Biochemist: The target is an XRE family transcriptional regulator from Lactococcus: MMLKDRLKISRINANLTQKQMATLLNISQPYYAKWESGERNPKGDNIQKLSEILNVSPDYLQGRDDGLEDIIEVLKEKTLSEEDKQEIIALLNTYLTNK

The starting antibody Fv, numbered sequentially along each chain, is: VH: DVQLQESGPSLVKPSQTLSLTCSVTGDSTTSEQISWIRKFPGNRLEYMGYVLDDGTTGYNPSLKSRISITRDTSKNQYYLDLNSVTTEDTATYYCANMFFDYWGQGTLVTVSA VL: DIVLTQSPATLSVTPGNSVSLSCRASQSVGKFLHWYQQKSHESPRLLIKFTSRLESGIPSRFSGSGSGTDFTLSINSVETEDFGMYFCQQNYEKPPTFGGGTKLEIK

Modelled complex:
């Protein structure tokens, strides 16, 4: 999912209109609409503020929930025992500690 | 780091136009929007309006017939013009970024005959 | 315009004691109420955003609560550096508006 799509979904889930978002951000509604159309991307500072308004993580909006959605999807495609899950966690911790 | 700084005359006569400049230095995401806010004697704050990086503006309806906010991207400067001032426009004027995270130091403008 | 009424106008406190500052909105602003501190000869400083979210670098003795129309800024164990003006601000409806301020002063 692209930022524009995650932004729109998050706004709808928060039960906010584009006009309300623009007011909360202190910008015009057409300026905000360009973010949801993908014509423009919000800058990093605005990503943080959008995440606070919408109660989602900044990484989720950017598609940088660290690729965890991709990893989770791969893991969900498998039937994992509790022992398998613990072994995977240990491997991840080792990799992240030593990278 | 980002700094905002207001400059302009400290004294303006009634019926004249108050003109101020906000200078932005440093690498800045504040360039997406600059807002003007003023503080009257007695500590009342009033939001005046903004200009966005595409040049669009939004003004407080109480000022909309008198206010103009503009920018010069080549100089990284933003301008406030307030027409037909009266003594009631005496205030400290600030520029600030989008969510008011960063404020200039403020400049006192006195409107007096 | 949404009117924000702050009370009291002045609050005298001995350092070490705790205080609460009130902000009341003329209509609901949801969670979209923010708090600023302004010391003499300084620019306003954002303390709390979205009712209760502490801005980075602000001491944990500051906290915010409330919803809708009634909001409170609390300072636990006031320190000498906390004296100054406090403003609430809403951005729920245009234009953004500020409260009239509360002056926190030494008793």
């Amino acid at each position: 999912m692209m930022l524009k799509d995650r932004l729109k979904i998050s706004r709808i889930n928060a039960n906010l209109t584009q006009k309300q978002m623009a007011t909360l951000l202190n910008i015009s509604q057409p300026y905000y609409a360009k973010w949801e159309s993908g014509e423009r991307n919000p800058k990093g500072d605005n990503i943080q503020k959008l995440s606070e308004i919408l109660n989602v993580s900044p990484d989720y909006l950017q598609g940088r929930d660290d690729g965890l959605e991709d990893i989770i999807e791969v893991l969900k495609e498998k039937t994992l025992s509790e022992e398998d899950k613990q072994e995977i966690i240990a491997l991840l911790n080792t990799y992240l500690t030593n990278k | 780091d980002v700094q905002l700084q207001e400059s302009g005359p400290s004294l303006v006569k009634p019926s004249q136009t108050l003109s101020l400049t906000c200078s932005v230095t440093g690498d800045s995401t504040t360039s997406e929007q600059i807002s003007w806010i003023r503080k009257f004697p007695g500590n009342r704050l009033e939001y005046m309006g903004y200009v966005l990086d595409d040049g669009t503006t939004g003004y407080n309806p109480s000022l909309k017939s008198r206010i103009s906010i503009t920018r010069d991207t080549s100089k990284n400067q933003y301008y406030l013009d307030l027409n037909s001032v009266t003594t009631e426009d005496t205030a400290t004027y600030y520029c600030a970024n989008m969510f008011f995270d960063y404020w200039g130091q403020g400049t006192l403008v006195t409107v007096s005959a | 315009d949404i009117v924000l009424t702050q009370s009291p106008a002045t609050l005298s406190v001995t350092p070490g004691n705790s205080v609460s500052l009130s902000c009341r909105a003329s209509q609901s602003v949801g969670k979209f109420l923010h708090w600023y501190q302004q010391k003499s000869h300084e620019s306003p400083r954002l303390l709390i955003k979205f009712t209760s979210r502490l801005e980075s670098g602000i001491p944990s003795r500051f906290s915010g609560s409330g919803s809708g129309t009634d909001f409170t800024l609390s300072i636990n164990s006031v320190e000498t550096e906390d004296f100054g003006m406090y403003f609430c601000q809403q951005n729920y409806e245009k234009p953004p508006t500020f409260g009239g301020g509360t002056k926190l002063e030494i008793k």

Every structure and binding effect here is computed rather than measured.

Which way does heavy-chain tyrosine 50 to glutamine shift predicted affinity?

Structural biologist: Downward; affinity likely drops sharply. Heavy-chain Tyr50, in CDR-H2, rests against target Asn26 and Ile27 and hydrogen-bonds to the backbone of target Ser28. The variant cannot be placed reliably, so I can only infer that glutamine fails to supply the ring's broad surface. The starting design remains the parent.

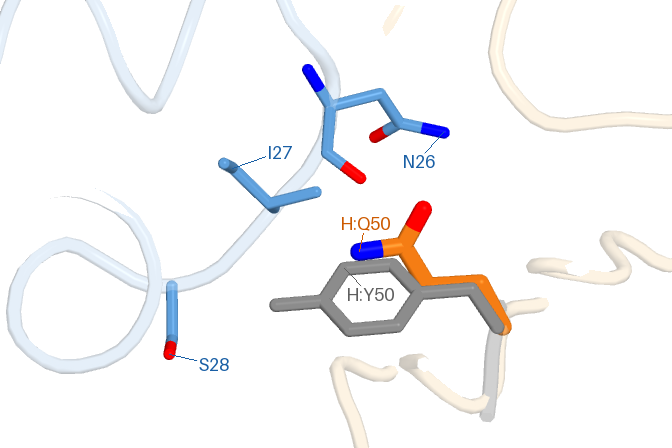
Heavy-chain tyrosine 50 to glutamine, overlaid on the parent's pose, with the old side chain gray, the new one orange and target Asn26, Ile27 and Ser28 blue. In every panel, a dashed line is a polar contact in that particular model; a bond that most other predictions lack is treated as absent in the text.

Biochemist: What happens when the binder carries heavy-chain aspartate 54 to valine?

Structural biologist: Binding is predicted to deteriorate. Heavy-chain Asp54, also in CDR-H2, touches target Tyr31 and forms a salt bridge with target Lys34. The new pose is uncertain, but valine has no charge to offer that lysine, which may explain the loss.

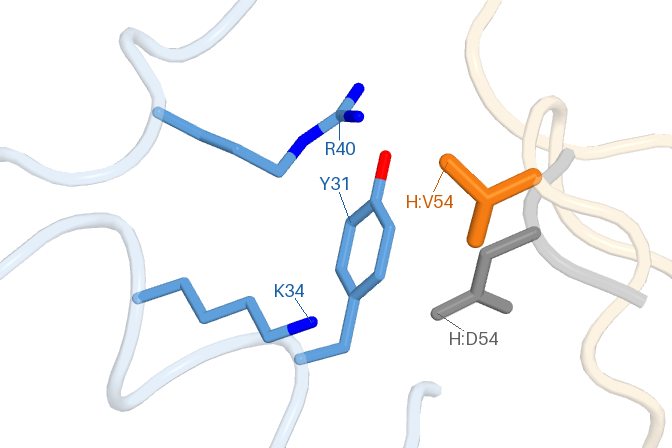
Heavy-chain aspartate 54 to valine, near target Tyr31, Lys34 and Arg40.

Biochemist: Do heavy-chain leucine 52 to alanine and phenylalanine 100 to proline make a weaker binder?

Structural biologist: Yes, far weaker by prediction, with no dependable pose. Heavy-chain Leu52 covers target Ile27 and Tyr31, while heavy-chain Phe100 grazes target Asn26. Alanine could leave a gap and proline could distort CDR-H3, but their effects cannot be separated.

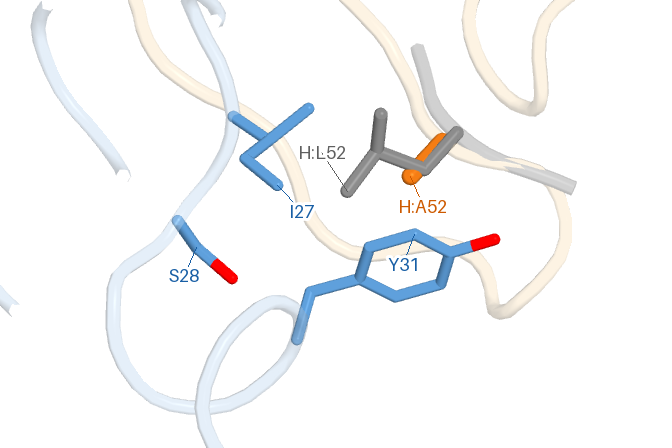
Heavy-chain leucine 52 to alanine, near target Ile27, Ser28 and Tyr31.

Biochemist: Better, worse or a tie for heavy-chain leucine 52 to isoleucine with light-chain tyrosine 92 to proline?

Structural biologist: Much worse, the predictions say. Isoleucine branches closer to the backbone, which might spoil the fit against target Ile27 and Tyr31. Light-chain Tyr92 only brushes target Gln20, Thr23 and Leu24, but proline might reshape CDR-L3. The variant's placement is unresolved, and either replacement could be responsible.

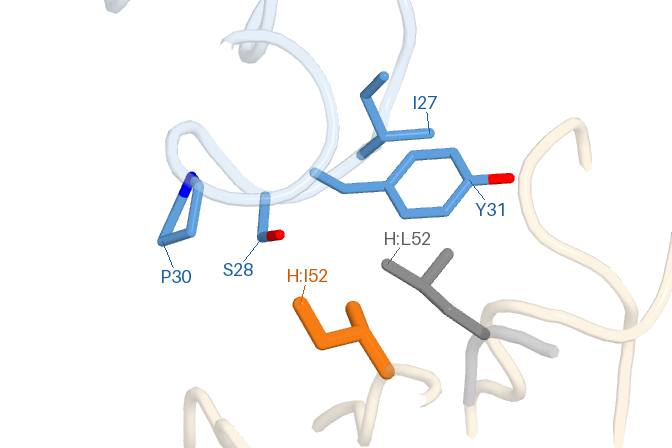
Heavy-chain leucine 52 to isoleucine, near target Ile27, Ser28, Pro30 and Tyr31.

Biochemist: Which direction does binding move with heavy-chain threonine 29 to arginine and aspartate 54 to phenylalanine?

Structural biologist: Steeply downward in the prediction. Heavy-chain Thr29, in CDR-H1, lies against target Asp45. Arginine might be too bulky there, and phenylalanine gives up the salt bridge to target Lys34. Without a trustworthy pose, both explanations are tentative.

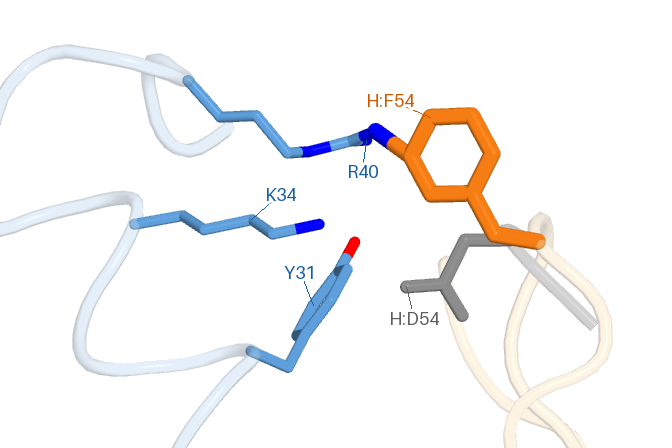
Heavy-chain aspartate 54 to phenylalanine, near target Tyr31, Lys34 and Arg40.

Biochemist: What is the expected effect of heavy-chain aspartate 54 to methionine alone?

Structural biologist: It is expected to diminish binding greatly. No clear pose emerges, but flexible methionine loses just as branched valine does. That suggests the patch at target Tyr31 and Lys34 prefers a negative charge to hydrophobic bulk.

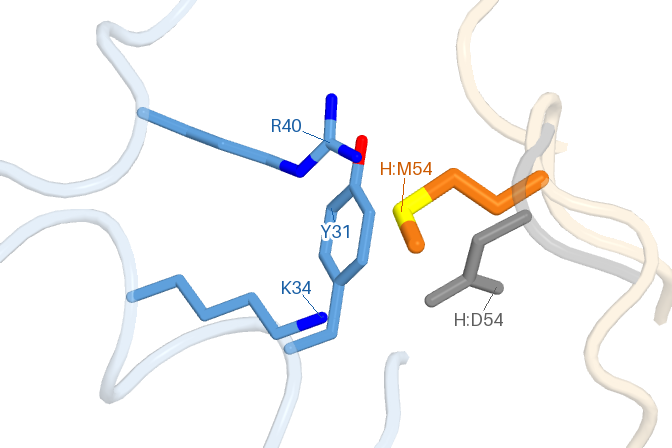
Heavy-chain aspartate 54 to methionine, near target Tyr31, Lys34 and Arg40.

Biochemist: Which way does heavy-chain threonine 29 to serine shift affinity?

Structural biologist: Upward; predicted affinity rises. Threonine sits against target Asp45, whereas serine only skims target Lys43, so the contacts don't explain the gain. Perhaps dropping the methyl group lets the loop settle more easily. This variant becomes the parent.

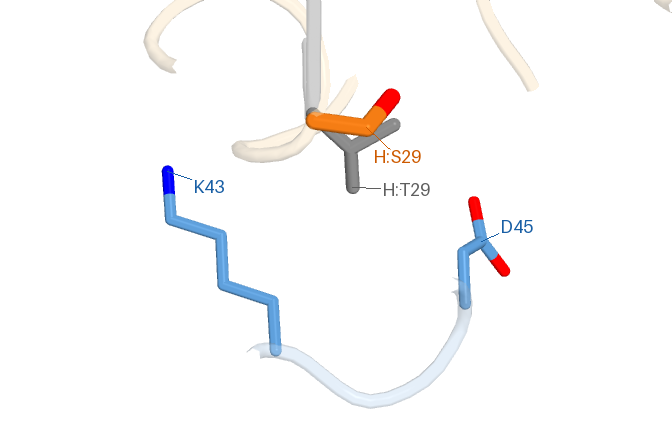
Heavy-chain threonine 29 to serine, near target Lys43 and Asp45.

Biochemist: What happens to binding with heavy-chain phenylalanine 100 to leucine?

Structural biologist: Modelled binding deteriorates, so phenylalanine stays. Its ring makes only glancing contact with target Asn26, and leucine makes no lasting contact with the target. So little is lost directly that I suspect the ring helps support CDR-H3 from within the antibody.

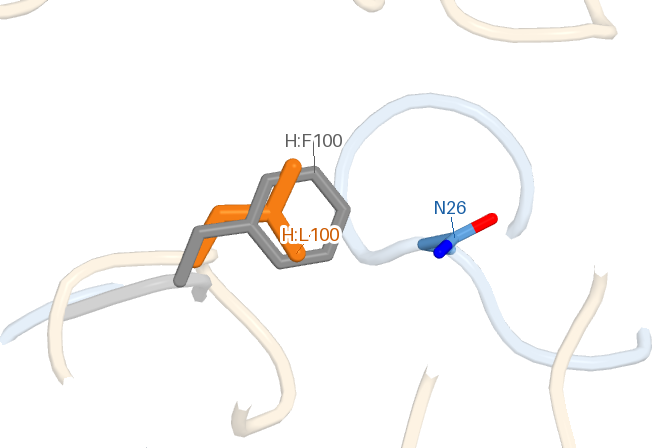
Heavy-chain phenylalanine 100 to leucine, near target Asn26.

Biochemist: Does heavy-chain leucine 52 to methionine with light-chain phenylalanine 50 to tyrosine weaken the binder?

Structural biologist: No, it is predicted to be stronger. Methionine keeps the packing against target Ile27 and Tyr31, and tyrosine, in CDR-L2, keeps that against target Glu52 and Ile53. Elsewhere, heavy-chain Ser29 settles against target Lys43 and Gly44, and its backbone hydrogen-bonds to target Asn46, while heavy-chain Asp53 loses its packing against target Tyr31. Methionine's flexibility may allow a better overall seating, but neither replacement can take sole credit. Both enter the parent.

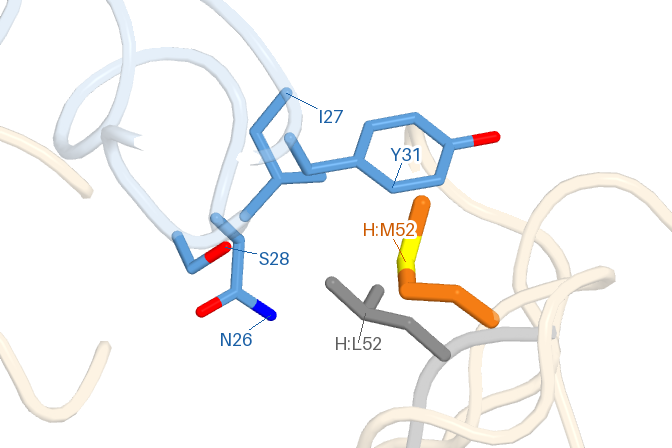
Heavy-chain leucine 52 to methionine, near target Asn26, Ile27, Ser28 and Tyr31.

Biochemist: Is light-chain proline 96 to glycine better, worse or a tie?

Structural biologist: Worse, as computed, so proline stays. Its ring, in CDR-L3, leans on target Asn26, whereas glycine has no persistent target contact and may loosen the loop. Heavy-chain Gln33 gains a hydrogen bond to target Asn26, but heavy-chain Ser29 loses its packing against target Lys43 and its bond to target Asn46.

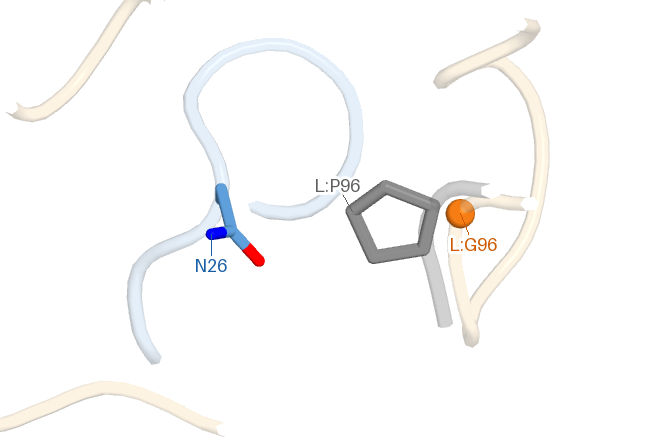
Light-chain proline 96 to glycine, near target Asn26.

Biochemist: Where does binding move with heavy-chain phenylalanine 99 to leucine?

Structural biologist: Upward, according to the prediction. This CDR-H3 phenylalanine contacts target Leu25, Asn46 and Lys49, and leucine keeps all but Asn46. Neighbouring heavy-chain Met98 trades target Leu25 for Asn46, and its backbone gains a hydrogen bond to target Lys49. Heavy-chain Glu32 also gains packing against target Tyr31. The smaller hydrophobic side chain may let the loops fit more closely. Leucine is carried forward.

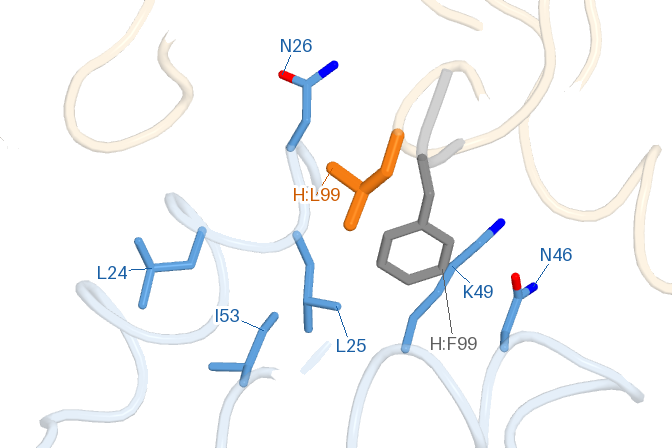
Heavy-chain phenylalanine 99 to leucine, among target Leu24, Leu25, Asn26, Asn46, Lys49 and Ile53.

Biochemist: What effect should I expect from light-chain tyrosine 92 to arginine?

Structural biologist: Essentially no effect on binding is expected. Both side chains merely brush target Thr23 and Leu24, so the position seems peripheral enough to tolerate quite different chemistry. The parent keeps tyrosine.

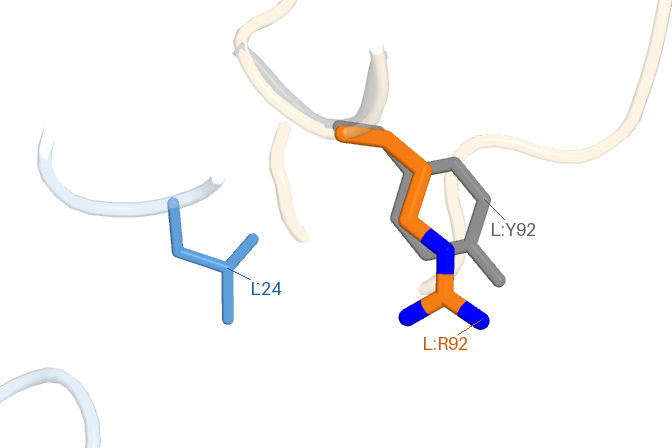
Light-chain tyrosine 92 to arginine, near target Leu24.

Biochemist: Which way does affinity shift with heavy-chain leucine 99 to phenylalanine and light-chain tyrosine 50 to alanine?

Structural biologist: Downward; predicted affinity drops a long way. Phenylalanine regains target Asn46, while heavy-chain Met98 loses that contact and its bond to target Lys49. Heavy-chain Ser29 also loses its bond to target Asn46, and alanine no longer reaches target Glu52 or Ile53. Undoing the helpful leucine probably explains part of the drop, and removing the light-chain ring may add to it. Neither replacement is kept.

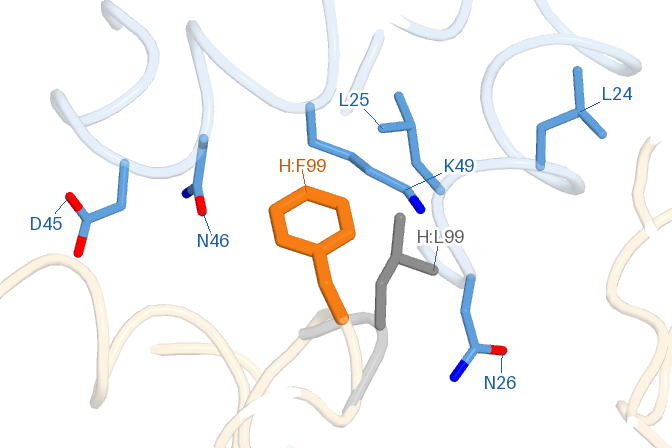
Heavy-chain leucine 99 to phenylalanine, among target Leu24, Leu25, Asn26, Asp45, Asn46 and Lys49.

Biochemist: What happens with heavy-chain serine 29 to isoleucine and light-chain tyrosine 50 to phenylalanine?

Structural biologist: Binding is predicted to deteriorate, and the parent stands. Serine nestles against target Lys43, Gly44 and Asp45, with hydrogen bonds to the target's Asp45 backbone and Asn46. Isoleucine scarcely reaches target Lys43. The backbone of heavy-chain Thr30 gains a bond to that lysine, but heavy-chain Glu32 loses packing against target Tyr31. Phenylalanine still covers target Glu52 and Ile53, so the contacts point toward isoleucine, though this round doesn't isolate it.

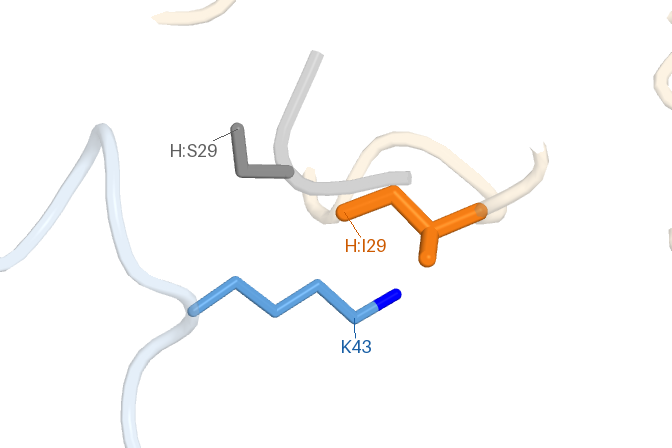
Heavy-chain serine 29 to isoleucine near target Lys43, with the parent overlaid on the new pose.

Biochemist: Do heavy-chain glutamate 32 to aspartate and leucine 99 to phenylalanine weaken binding?

Structural biologist: Yes, modelled binding is far weaker, so neither is kept. Heavy-chain Glu32, in CDR-H1, hydrogen-bonds to the target's Tyr31, Asn46 and Lys43 backbone. The shorter aspartate keeps target Asn46 and forms a salt bridge with target Lys43, but loses the tyrosine, while heavy-chain Asp53 loses its own bridge to that lysine. Phenylalanine still touches target Leu25 and Lys49, though heavy-chain Ser29 and Met98 lose contacts with target Asn46. The acid's reduced reach plausibly compounds the cost of giving up leucine.

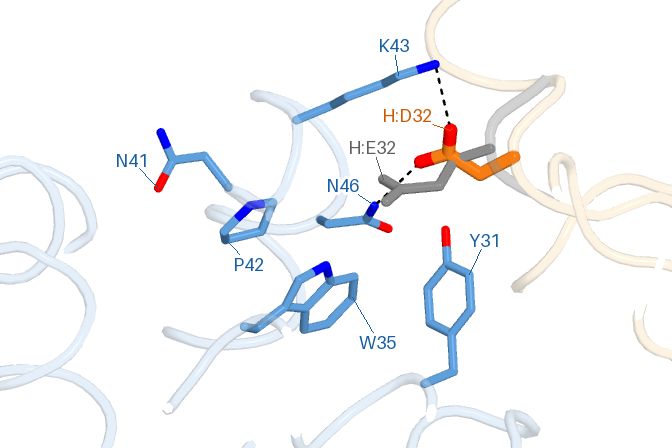
Heavy-chain glutamate 32 to aspartate, among target Tyr31, Trp35, Asn41, Pro42, Lys43 and Asn46.

Biochemist: Better, worse or a tie for heavy-chain aspartate 54 to arginine with methionine 98 to glutamine?

Structural biologist: Far worse in the prediction, leaving the parent unchanged. Arginine forfeits the salt bridge to target Lys34 and puts a positive charge beside target Arg40. Glutamine hydrogen-bonds with target Leu25, Asn26 and Asn46 but gives up methionine's packing against target Ile27. Heavy-chain Asp101 also loses its bridge to target Lys49. Charge repulsion and the cost of burying a polar group could both outweigh the new bonds.

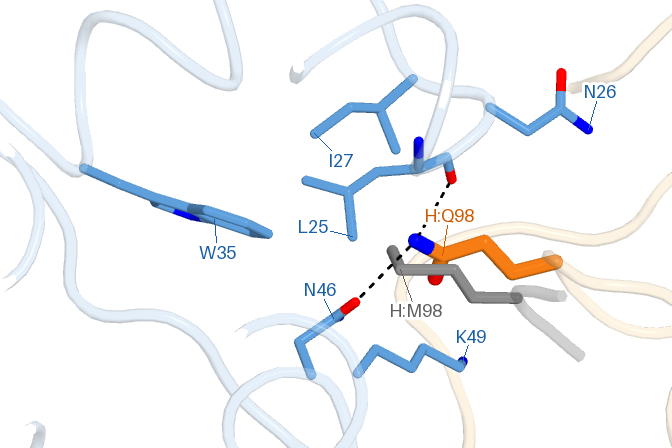
Heavy-chain methionine 98 to glutamine, among target Leu25, Asn26, Ile27, Trp35, Asn46 and Lys49.

Biochemist: Which direction does binding move with light-chain tyrosine 50 to histidine?

Structural biologist: Nowhere much; predicted binding stays about level. Histidine lies against target Glu52 but lets go of target Ile53, which suggests that a ring over the glutamate is enough. Tyrosine remains in the parent.

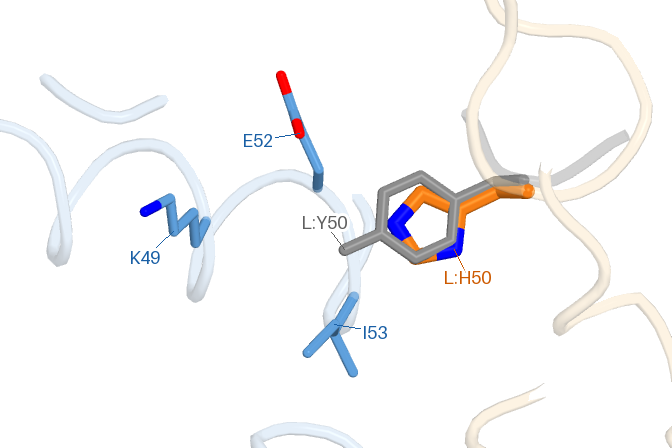
Light-chain tyrosine 50 to histidine, near target Lys49, Glu52 and Ile53.

Biochemist: What is the expected effect of heavy-chain tyrosine 50 to leucine with aspartate 101 to tyrosine?

Structural biologist: The pair is expected to diminish binding greatly and is not kept. Leucine still touches target Asn26 but loses target Ile27 and the hydrogen bond to the target's Ser28 backbone. The new CDR-H3 tyrosine removes a negative charge near target Asp45 and hydrogen-bonds to target Glu52, yet replaces the salt bridge to target Lys49 with simple packing. Heavy-chain Glu32 also loses hold of target Tyr31. Either replacement could drive the loss.

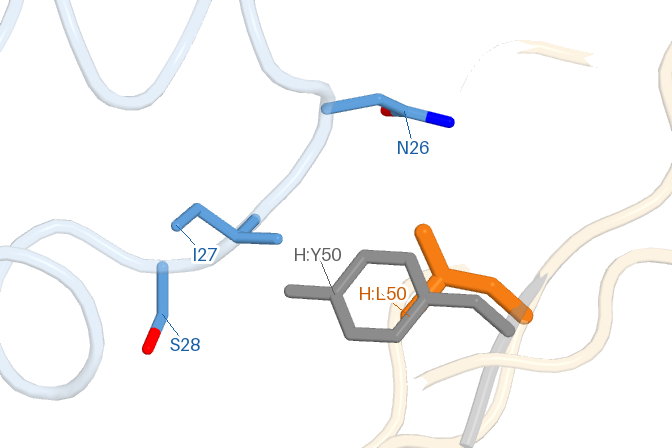
Heavy-chain tyrosine 50 to leucine, near target Asn26, Ile27 and Ser28.

Biochemist: Which design comes out best overall?

Structural biologist: The one carrying heavy-chain threonine 29 to serine, leucine 52 to methionine and phenylalanine 99 to leucine, plus light-chain phenylalanine 50 to tyrosine. It is predicted to bind far better than the starting design, and its interface is modelled with confidence.

Its sequence is: VH: DVQLQESGPSLVKPSQTLSLTCSVTGDSSTSEQISWIRKFPGNRLEYMGYVMDDGTTGYNPSLKSRISITRDTSKNQYYLDLNSVTTEDTATYYCANMLFDYWGQGTLVTVSA VL: DIVLTQSPATLSVTPGNSVSLSCRASQSVGKFLHWYQQKSHESPRLLIKYTSRLESGIPSRFSGSGSGTDFTLSINSVETEDFGMYFCQQNYEKPPTFGGGTKLEIK

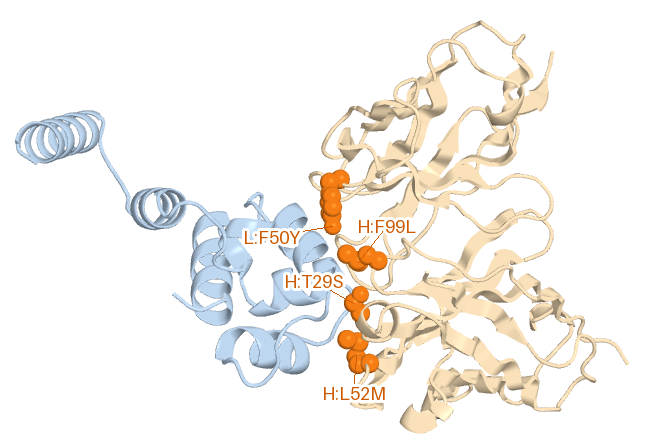
The whole final complex, with the target pale blue, the binder pale orange and the side chains that differ from the start as orange spheres.

Biochemist: So what does this target want from a binder?

Structural biologist: The predictions favor hydrophobic and aromatic cover over the target's stretch from Leu24 to Ile27. Heavy-chain Tyr50, Met52, Met98 and Leu99 supply it, with light-chain Phe32 and Pro96. Bigger isn't always better, since leucine outdoes phenylalanine at heavy-chain position 99. Heavy-chain Gln33 and Tyr47 and light-chain Asn91 and Lys94 add hydrogen bonds along that stretch, though no round tests them.

Around it, the predictions favor complementary charges: heavy-chain Asp54 for target Lys34, heavy-chain Asp53 for target Arg40 and Lys43, heavy-chain Asp101 for target Lys49, and light-chain Lys49 for target Glu52. The evidence is most direct for heavy-chain Asp54. They also favor a small polar serine at heavy-chain position 29 and, less certainly, glutamate's reach at heavy-chain position 32 and a ring at light-chain position 50.

They argue against hydrophobic residues at heavy-chain position 54 and against trimming heavy-chain Tyr50, heavy-chain Phe100 or light-chain Pro96. On the evidence of paired replacements only, they also discourage a positive charge at heavy-chain position 54, bulk at heavy-chain position 29, a polar residue at heavy-chain position 98, and new prolines in CDR-H3 or CDR-L3.